The target, a WXG100 family type VII secretion target from Actinomycetota, had the sequence: MKQHDISCAATQRRMSMAGDMLVMSKSQMEQLAVIFARQKETAEGVISAIGAGIDGTTWQGARAERFRQLWETEFRPNLRALCDALGEHSAFITAELQAGVSALDTV

The starting design, a minibinder of 81 residues, had the sequence: MSDDEKAIAFLKLVLEGFYKFADIVKEPGEADEKYAPGYKEGKEALKEAQELMNRQIETLKEFLEEAIEEHERKKRRRARQ

Modelled complex:
């Protein structure tokens, strides 16, 4: 429950509050990286669901063909770029958090 | 099921998917920028893609509106017969 006992009484109380905020900040950043990774997985699922719907649809005609062309040339590439950006951001947050923890790991 | 009804059902599914994508790429809090320096560049790319996605949502709405309008027009013509 307590991360640690602070060595000085007055500093301990302020350090304890700062320590709690520091622990919450690291925990919040860790959760943020997980959230972005989960968002990437959700976005990939949406791409898959739309693709399955396009493959299974009986909608036909010139308008349907124009939509399929837009899906392949515009919509799908844009959605994939967003998925990649989410994953890169999650990985970057994780790497920066680990680098920051390494810099402070003597605690 | 008529072609109009198939188009309406399909376009609603796709539009819902695009709205979900728009929510997924919402900007995180300001604290993320301070902790993750590379986030600024990633955030700019996401914002530009979200603006493009919003335009694509409007295109999807046009497809949907046209399908609904055609369906309603056919229903009114049938009811007059």
């Amino acid at each position: 429950m307590k991360q640690h006992d602070i060595s000085c009484a007055a500093t301990q109380r302020r350090m304890s509050m700062a320590g709690d905020m520091l622990v919450m900040s690291k925990s919040q950043m860790e959760q943020l990286a997980v959230i972005f990774a989960r968002q990437k997985e959700t976005a990939e699922g949406v791409i898959s669901a739309i693709g399955a719907g396009i493959d299974g649809t009986t909608w036909q005609g010139a308008r349907a063909e124009r939509f399929r062309q837009l899906w392949e040339t515009e919509f799908r590439p844009n959605l994939r770029a967003l998925c990649d950006a989410l994953g890169e951001h999650s990985a970057f947050i994780t790497a920066e958090l680990q680098a920051g923890v390494s810099a402070l790991d003597t605690v | 099921m008529s072609d109009d009804e198939k188009a309406i059902a399909f376009l609603k599914l796709v539009l819902e998917g695009f709205y979900k994508f728009a929510d997924i790429v919402k900007e995180p809090g300001e604290a993320d920028e301070k902790y993750a320096p590379g986030y600024k560049e990633g955030k700019e790319a996401l914002k530009e893609a979200q603006e493009l996605m919003n335009r694509q949502i409007e295109t999807l709405k046009e497809f949907l509106e046209e399908a609904i309008e055609e369906h309603e027009r056919k229903k009114r013509r049938r009811a007059r017969q």

The site was a long, largely hydrophobic surface on the target's helices, running from a loop around W59, past F67, I50, L79 and L82, to L32 and F36. The binder laid its first helix along this surface, with its second helix alongside and its connecting loop at the end farthest from the target's W59. All structures and outcomes described here were computational predictions, and none was measured in a laboratory. Each round edited the current lead, initially the starting design, and was judged against it.

Round 1 combined P37A+Q56A. In the binder's loop, P37 rested against the target's E96, while Q56 in the second helix lay against the target's F75. The pair was predicted to be harmful. The variant could not be placed reliably on the target, so its contacts were unknown. Alanine may have given up useful packing at either position, but the two effects could not be separated.

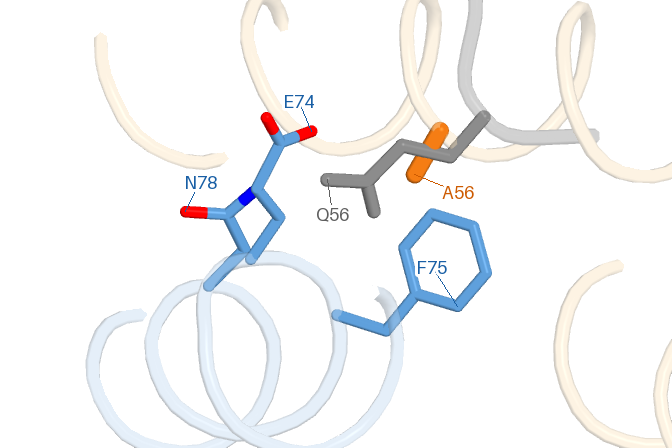
The Q56A edit is shown near target residues E74, F75 and N78, with the old side chain in gray, the new one in orange and the target's residues in blue. Only one of the repeated predictions is pictured each time, with dashes for its possible hydrogen bonds; the discussion ignores those that don't recur across predictions.

In round 2, Y39D replaced a loop tyrosine that had no consistent contact with the target. The edit was predicted to make little difference and was not kept. The aspartate formed a hydrogen bond to the target's H89, and binder D32 reached the target's F36, but binder K20 and F21 lost packing around the target's V46 and I47. These gains and losses may have cancelled.

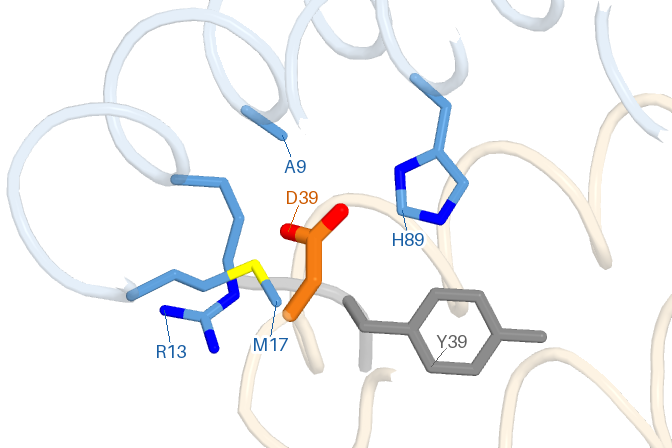
Y39D is shown with target residues A9, R13, M17 and H89, with the old binder laid onto the new pose.

Round 3 tested F63G in the second helix, where the phenylalanine sat against the target's R63, R66 and L70. This was expected to hurt badly, and no dependable model of the complex emerged. Glycine removes the whole side chain and also favors a helix poorly, so either effect could have been responsible.

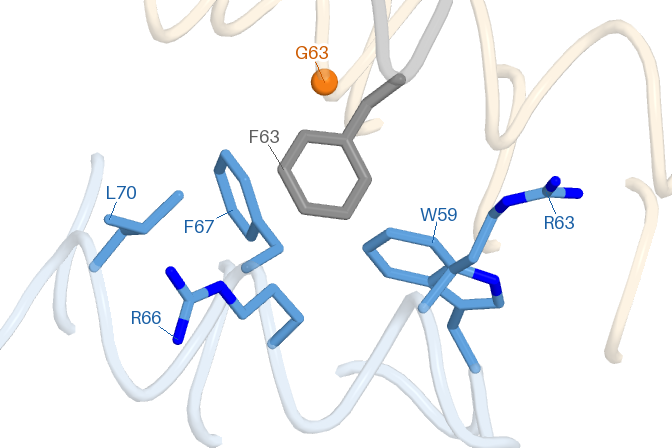
F63G is shown among target residues W59, R63, R66, F67 and L70.

The edit in round 4, A36P, changed a loop alanine that only grazed the target's I93. It was predicted to be harmful, and the binder's placement became uncertain. The original contact was too slight to explain this, although proline may have restricted a backbone shape that the loop needed.

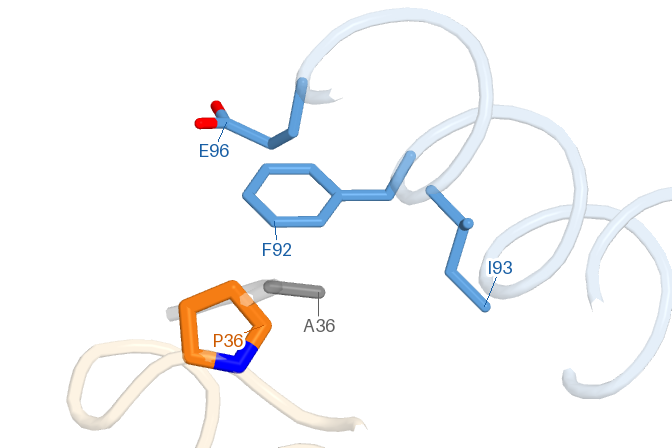
A36P is shown near target residues F92, I93 and E96, with the variant laid onto the earlier design's pose.

Round 5 introduced A7F+L11F in the first helix. Both original residues touched the target's W59, and L11 also met its F67. Together the edits were predicted to be very harmful, leaving no trustworthy binding arrangement. Two added rings may have crowded an already aromatic patch, though neither edit was tested alone.

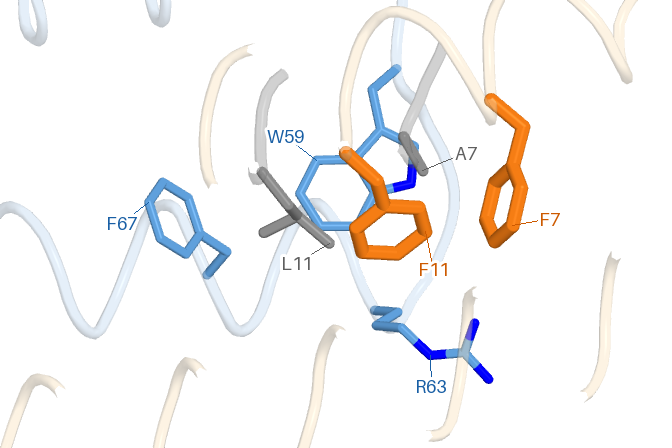
A7F+L11F is shown with target residues W59, R63 and F67, with the variant laid onto the earlier design's pose.

In round 6, Y35N altered the end of the first helix, where the tyrosine had no stable partner on the target. The substitution was expected to hurt severely. The complex could no longer be modelled with confidence, and the contacts offered no explanation. One possibility was that asparagine supported the end of the helix less well.

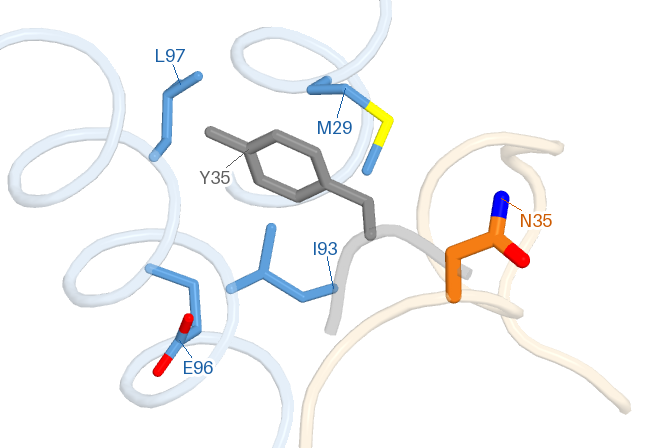
Y35N is shown near target residues M29, I93, E96 and L97, with the variant laid onto the earlier design's pose.

Round 7 paired D3E+T59G. Near the start of the first helix, D3 brushed the target's W59, and in the second helix T59 lightly touched the target's L70. The combination was predicted to be very helpful and became the current lead. E3 formed a hydrogen bond to the backbone of the target's Q60, whereas G59 only skimmed its F75. Elsewhere, binder A31 and L52 gained packing against the target's I35 and L82, respectively, and binder Q56 hydrogen-bonded to its N78, while binder K20 and A49 lost contacts. Glutamate's extra methylene plausibly brought the target's backbone within reach, but the improvement could not be assigned to either edit alone.

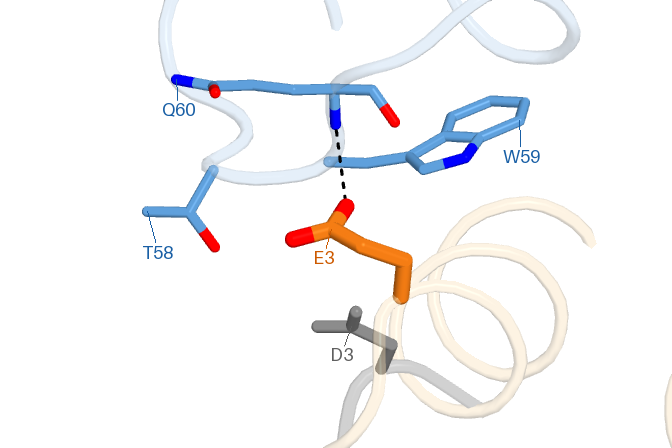
D3E is shown beside target residues T58, W59 and Q60.

Round 8 returned to the binder's loop with A36I, where the alanine now lay just in touch with the target's M24 and L32. The edit was expected to hurt greatly. Isoleucine found no lasting contact, and the binder shifted: its A31 and Y35 left the target's I35 and Q28, although its A49 regained the target's L82. Taken with the proline result, this suggested that the loop was best suited to a small, unrestrictive residue here.

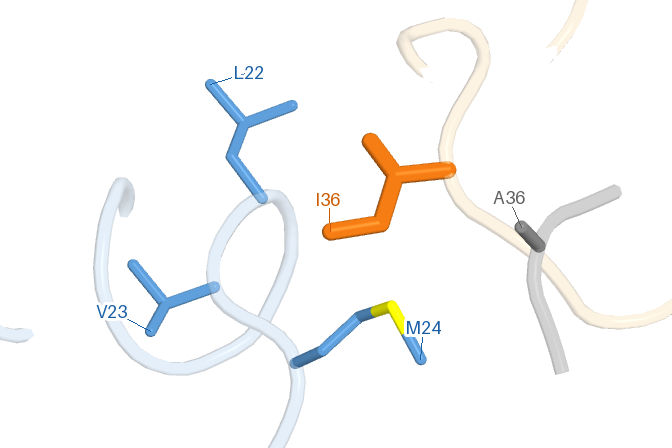
A36I is shown near target residues L22, V23 and M24, with the old binder laid onto the new pose.

In round 9, F63W enlarged the second-helix ring that lay against the target's R63, R66, F67 and L70. On this lead, the edit was predicted to be very harmful. No reliable pose was obtained, so any difficulty in fitting the larger ring into this particular design remained conjecture.

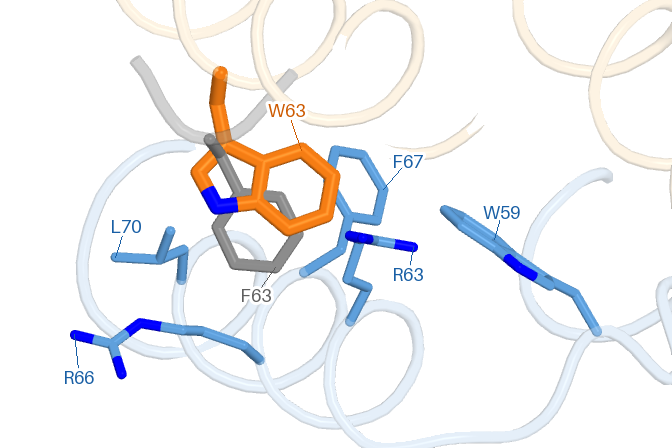
F63W is shown among target residues W59, R63, R66, F67 and L70.

Round 10 made F10S+D32F, toward opposite ends of the first helix. F10 nestled among the target's G53, I54, T57, W59 and F67, and D32 touched its F36. The pair was expected to hurt badly, and the binder had no well-defined position on the target. Replacing a well-enclosed ring with a small polar serine seemed the likelier cause, but this round did not isolate it.

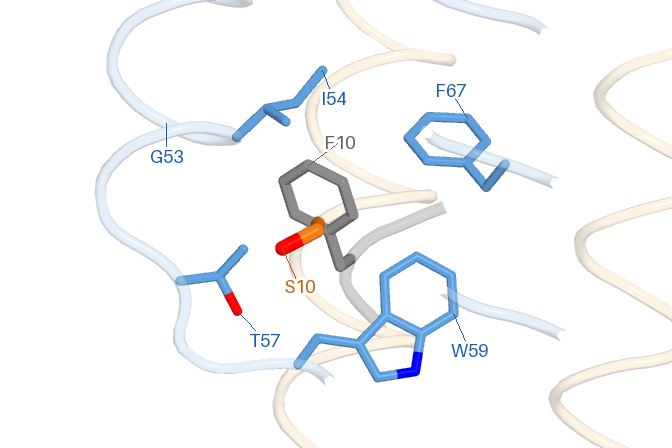
F10S is shown with target residues G53, I54, T57, W59 and F67.

Round 11 applied E3H to the first-helix glutamate that hydrogen-bonded to the backbone of the target's Q60. Histidine was predicted to be very harmful and gave no credible pose. It probably could not reproduce glutamate's reach and charge, an interpretation consistent with the shorter aspartate also lacking that bond.

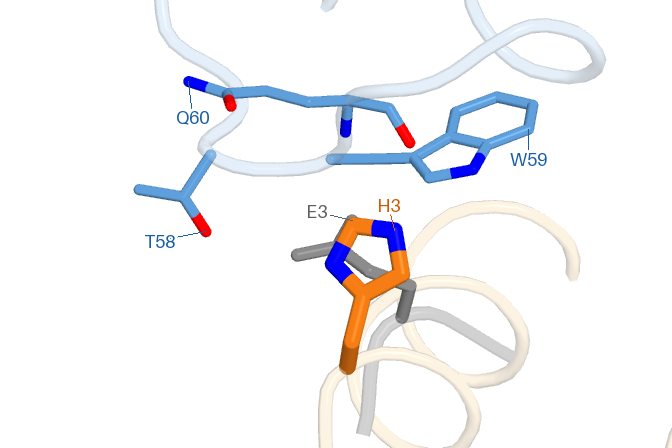
E3H is shown beside target residues T58, W59 and Q60, with the variant laid onto the earlier design's pose.

In round 12, V25L lengthened a first-helix side chain that scarcely reached the target's L86. The edit was expected to help and was carried forward with D3E+T59G in the current lead. Leucine packed properly against that same residue. Its extra length probably closed a hydrophobic gap, and its greater preference for helices may also have contributed.

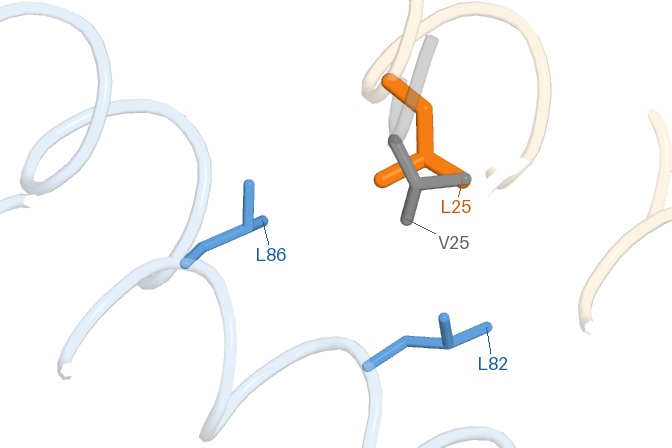
V25L is shown with target residues L82 and L86.

Round 13 placed L52K+F63D in the second helix. L52 had rested on the target's N78 and L82, and F63 on its R63, R66, F67 and L70. These edits were jointly predicted to be very harmful, and the arrangement of the complex was left unresolved. Burying charges in place of hydrophobic side chains was probably costly, even with target arginines near the aspartate, though each edit's share was unknown.

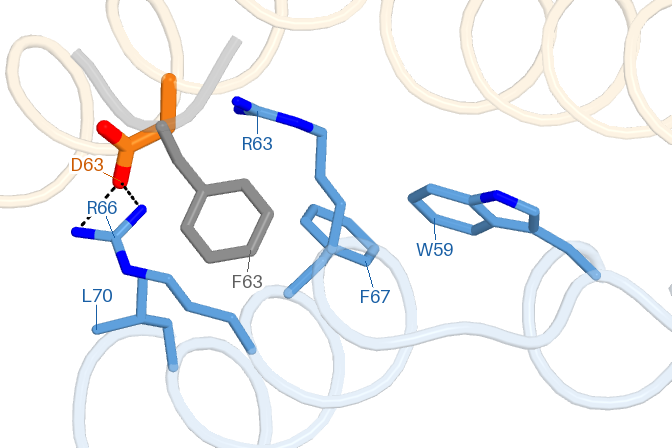
F63D is shown among target residues W59, R63, R66, F67 and L70.

Round 14 used E70R to reverse the charge of a second-helix residue in marginal contact with the target's R63. The reversal was expected to hurt. The new arginine lay against the target's arginine, bringing like charges together. Binder F63 and A67 lost their contact with that residue, F63 gained the target's W59, and binder V14 parted from the target's F67. Repulsion probably disturbed the surrounding packing.

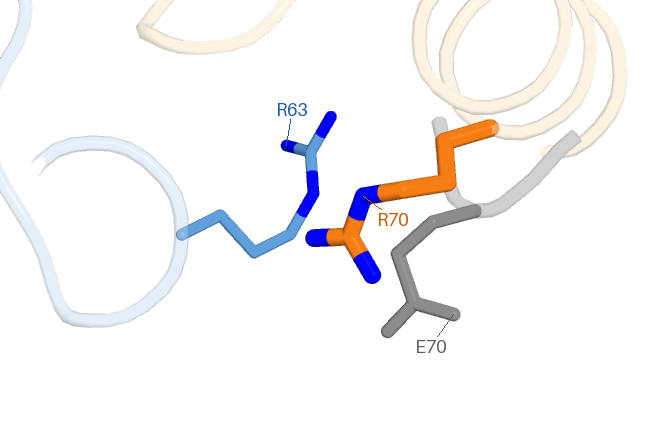
E70R is shown beside the target's R63.

In round 15, E27D shortened a first-helix glutamate that formed a salt bridge with the target's R38, hydrogen-bonded to its Q39 and lay against its I35. The edit was predicted to be harmful. Aspartate kept none of these interactions and only grazed the target's F36, while the nearby binder residues P28 and A31 also lost contacts. With the charge unchanged, insufficient reach was the likely cause.

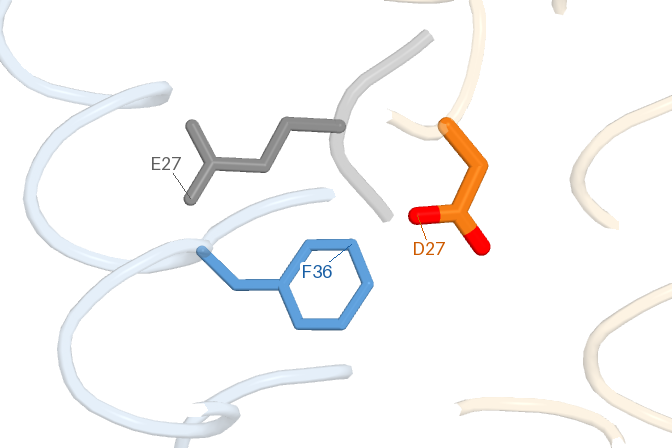
E27D is shown near the target's F36, with the old binder laid onto the new pose.

Round 16 examined F10H, at the first-helix ring surrounded by the target's G53, I54, T57, W59 and F67. This single edit was expected to hurt severely. Histidine still touched the target's I54, T57 and W59 but lost G53 and F67. A smaller, more polar ring apparently suited this pocket poorly, in keeping with the earlier variant that carried serine here.

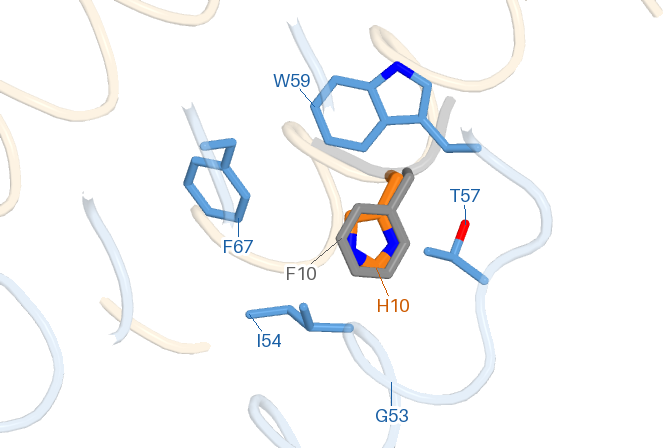
F10H is shown with target residues G53, I54, T57, W59 and F67.

Round 17 made F21L midway along the first helix, where the phenylalanine contacted the target's A43, V46, I47, L79, L82 and C83. Leucine was predicted to be very harmful. It retained the target's A43, V46 and L79 but reached none of the others. Binder K6, F10 and I24 also lost contacts, although binder E70 gained a salt bridge to the target's R63. Hydrophobicity alone seemed insufficient where a broad ring had spanned the target's helices.

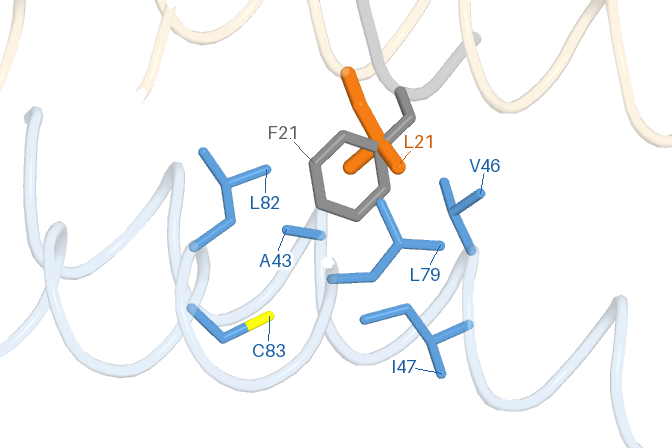
F21L is shown among target residues A43, V46, I47, L79, L82 and C83.

In round 18, D32Y replaced an aspartate late in the first helix that made only glancing contact with the target's L32 and F36. The edit was predicted to be helpful and joined the current lead. Tyrosine packed against both of those residues and the target's H89, to which it also formed a hydrogen bond. A ring with a polar tip probably matched this mixed surface better than a short, charged side chain. The earlier phenylalanine at this position offered no fair comparison, because it had been accompanied by F10S.

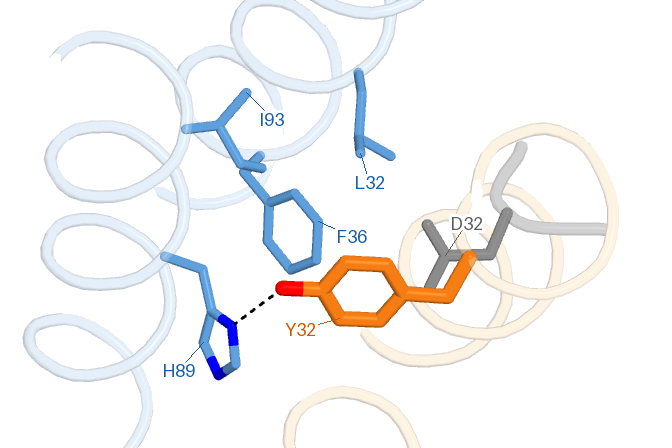
D32Y is shown with target residues L32, F36, H89 and I93.

Round 19 repeated F63W on a lead that now included V25L+D32Y, with the phenylalanine still against the target's R63, R66, F67 and L70. This time the edit was predicted to be harmless, but it offered no advantage and was not kept. Tryptophan preserved those contacts and added the target's W59, while binder E3, L11 and A67 lost some packing. The contrast with round 9 suggested that better contacts elsewhere allowed the interface to accommodate the larger ring.

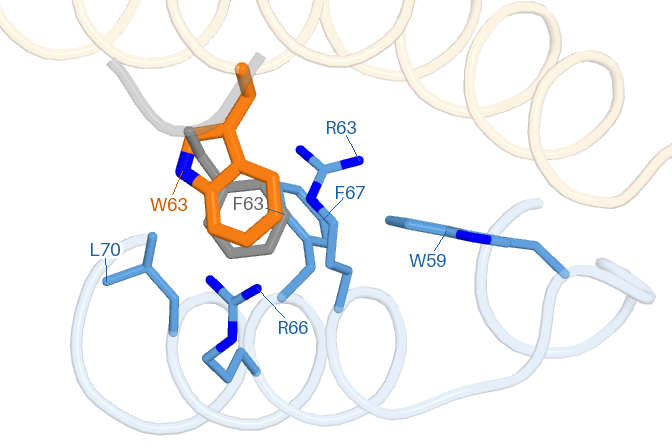
F63W is shown with target residues W59, R63, R66, F67 and L70.

The best design overall carried D3E+V25L+D32Y+T59G. Together these edits were expected to help greatly relative to the starting design, and the interface was modelled with confidence. Its sequence was: MSEDEKAIAFLKLVLEGFYKFADILKEPGEAYEKYAPGYKEGKEALKEAQELMNRQIEGLKEFLEEAIEEHERKKRRRARQ

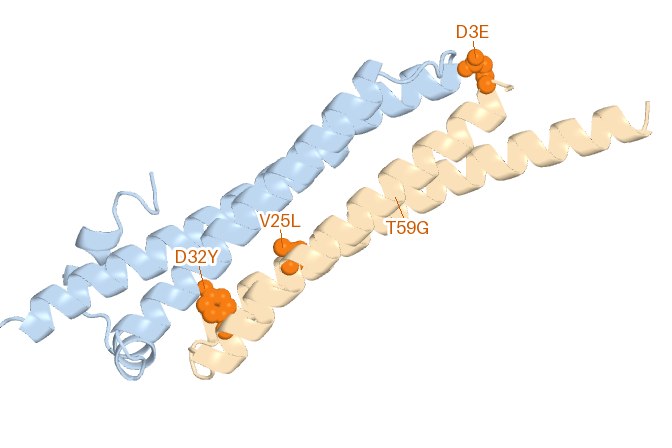
The whole final complex is shown with the target in pale blue, the binder in pale orange and the side chains that differ from the start as orange spheres.

Overall, the predictions favored a binder with a continuous hydrophobic face anchored by aromatic rings. Binder F10 filled the pocket beside the target's W59 and F67, and binder F21 bridged the target's helices between A43 and L82, with smaller replacements faring much worse at both. Binder position 63 also favored a ring, against the target's R63, R66, F67 and L70, and phenylalanine was more dependable there than tryptophan. Leucine at binder position 25 and tyrosine at 32 extended the face to the target's L86, F36 and H89.

Around this core, the predictions favored polar side chains long enough to meet their partners: glutamate at binder position 3 for the backbone of the target's Q60, and at 27 for its R38 and Q39. They also favored retaining binder Y35 and a small A36 where the first helix entered the loop. They disfavored shrinking the aromatic anchors or making them polar, shortening binder E27, and placing a positive charge at binder position 70 beside the target's R63. On the evidence of paired edits only, they also argued against adding rings at both binder positions 7 and 11, introducing charges at 52 and 63, and trimming both P37 and Q56 to alanine.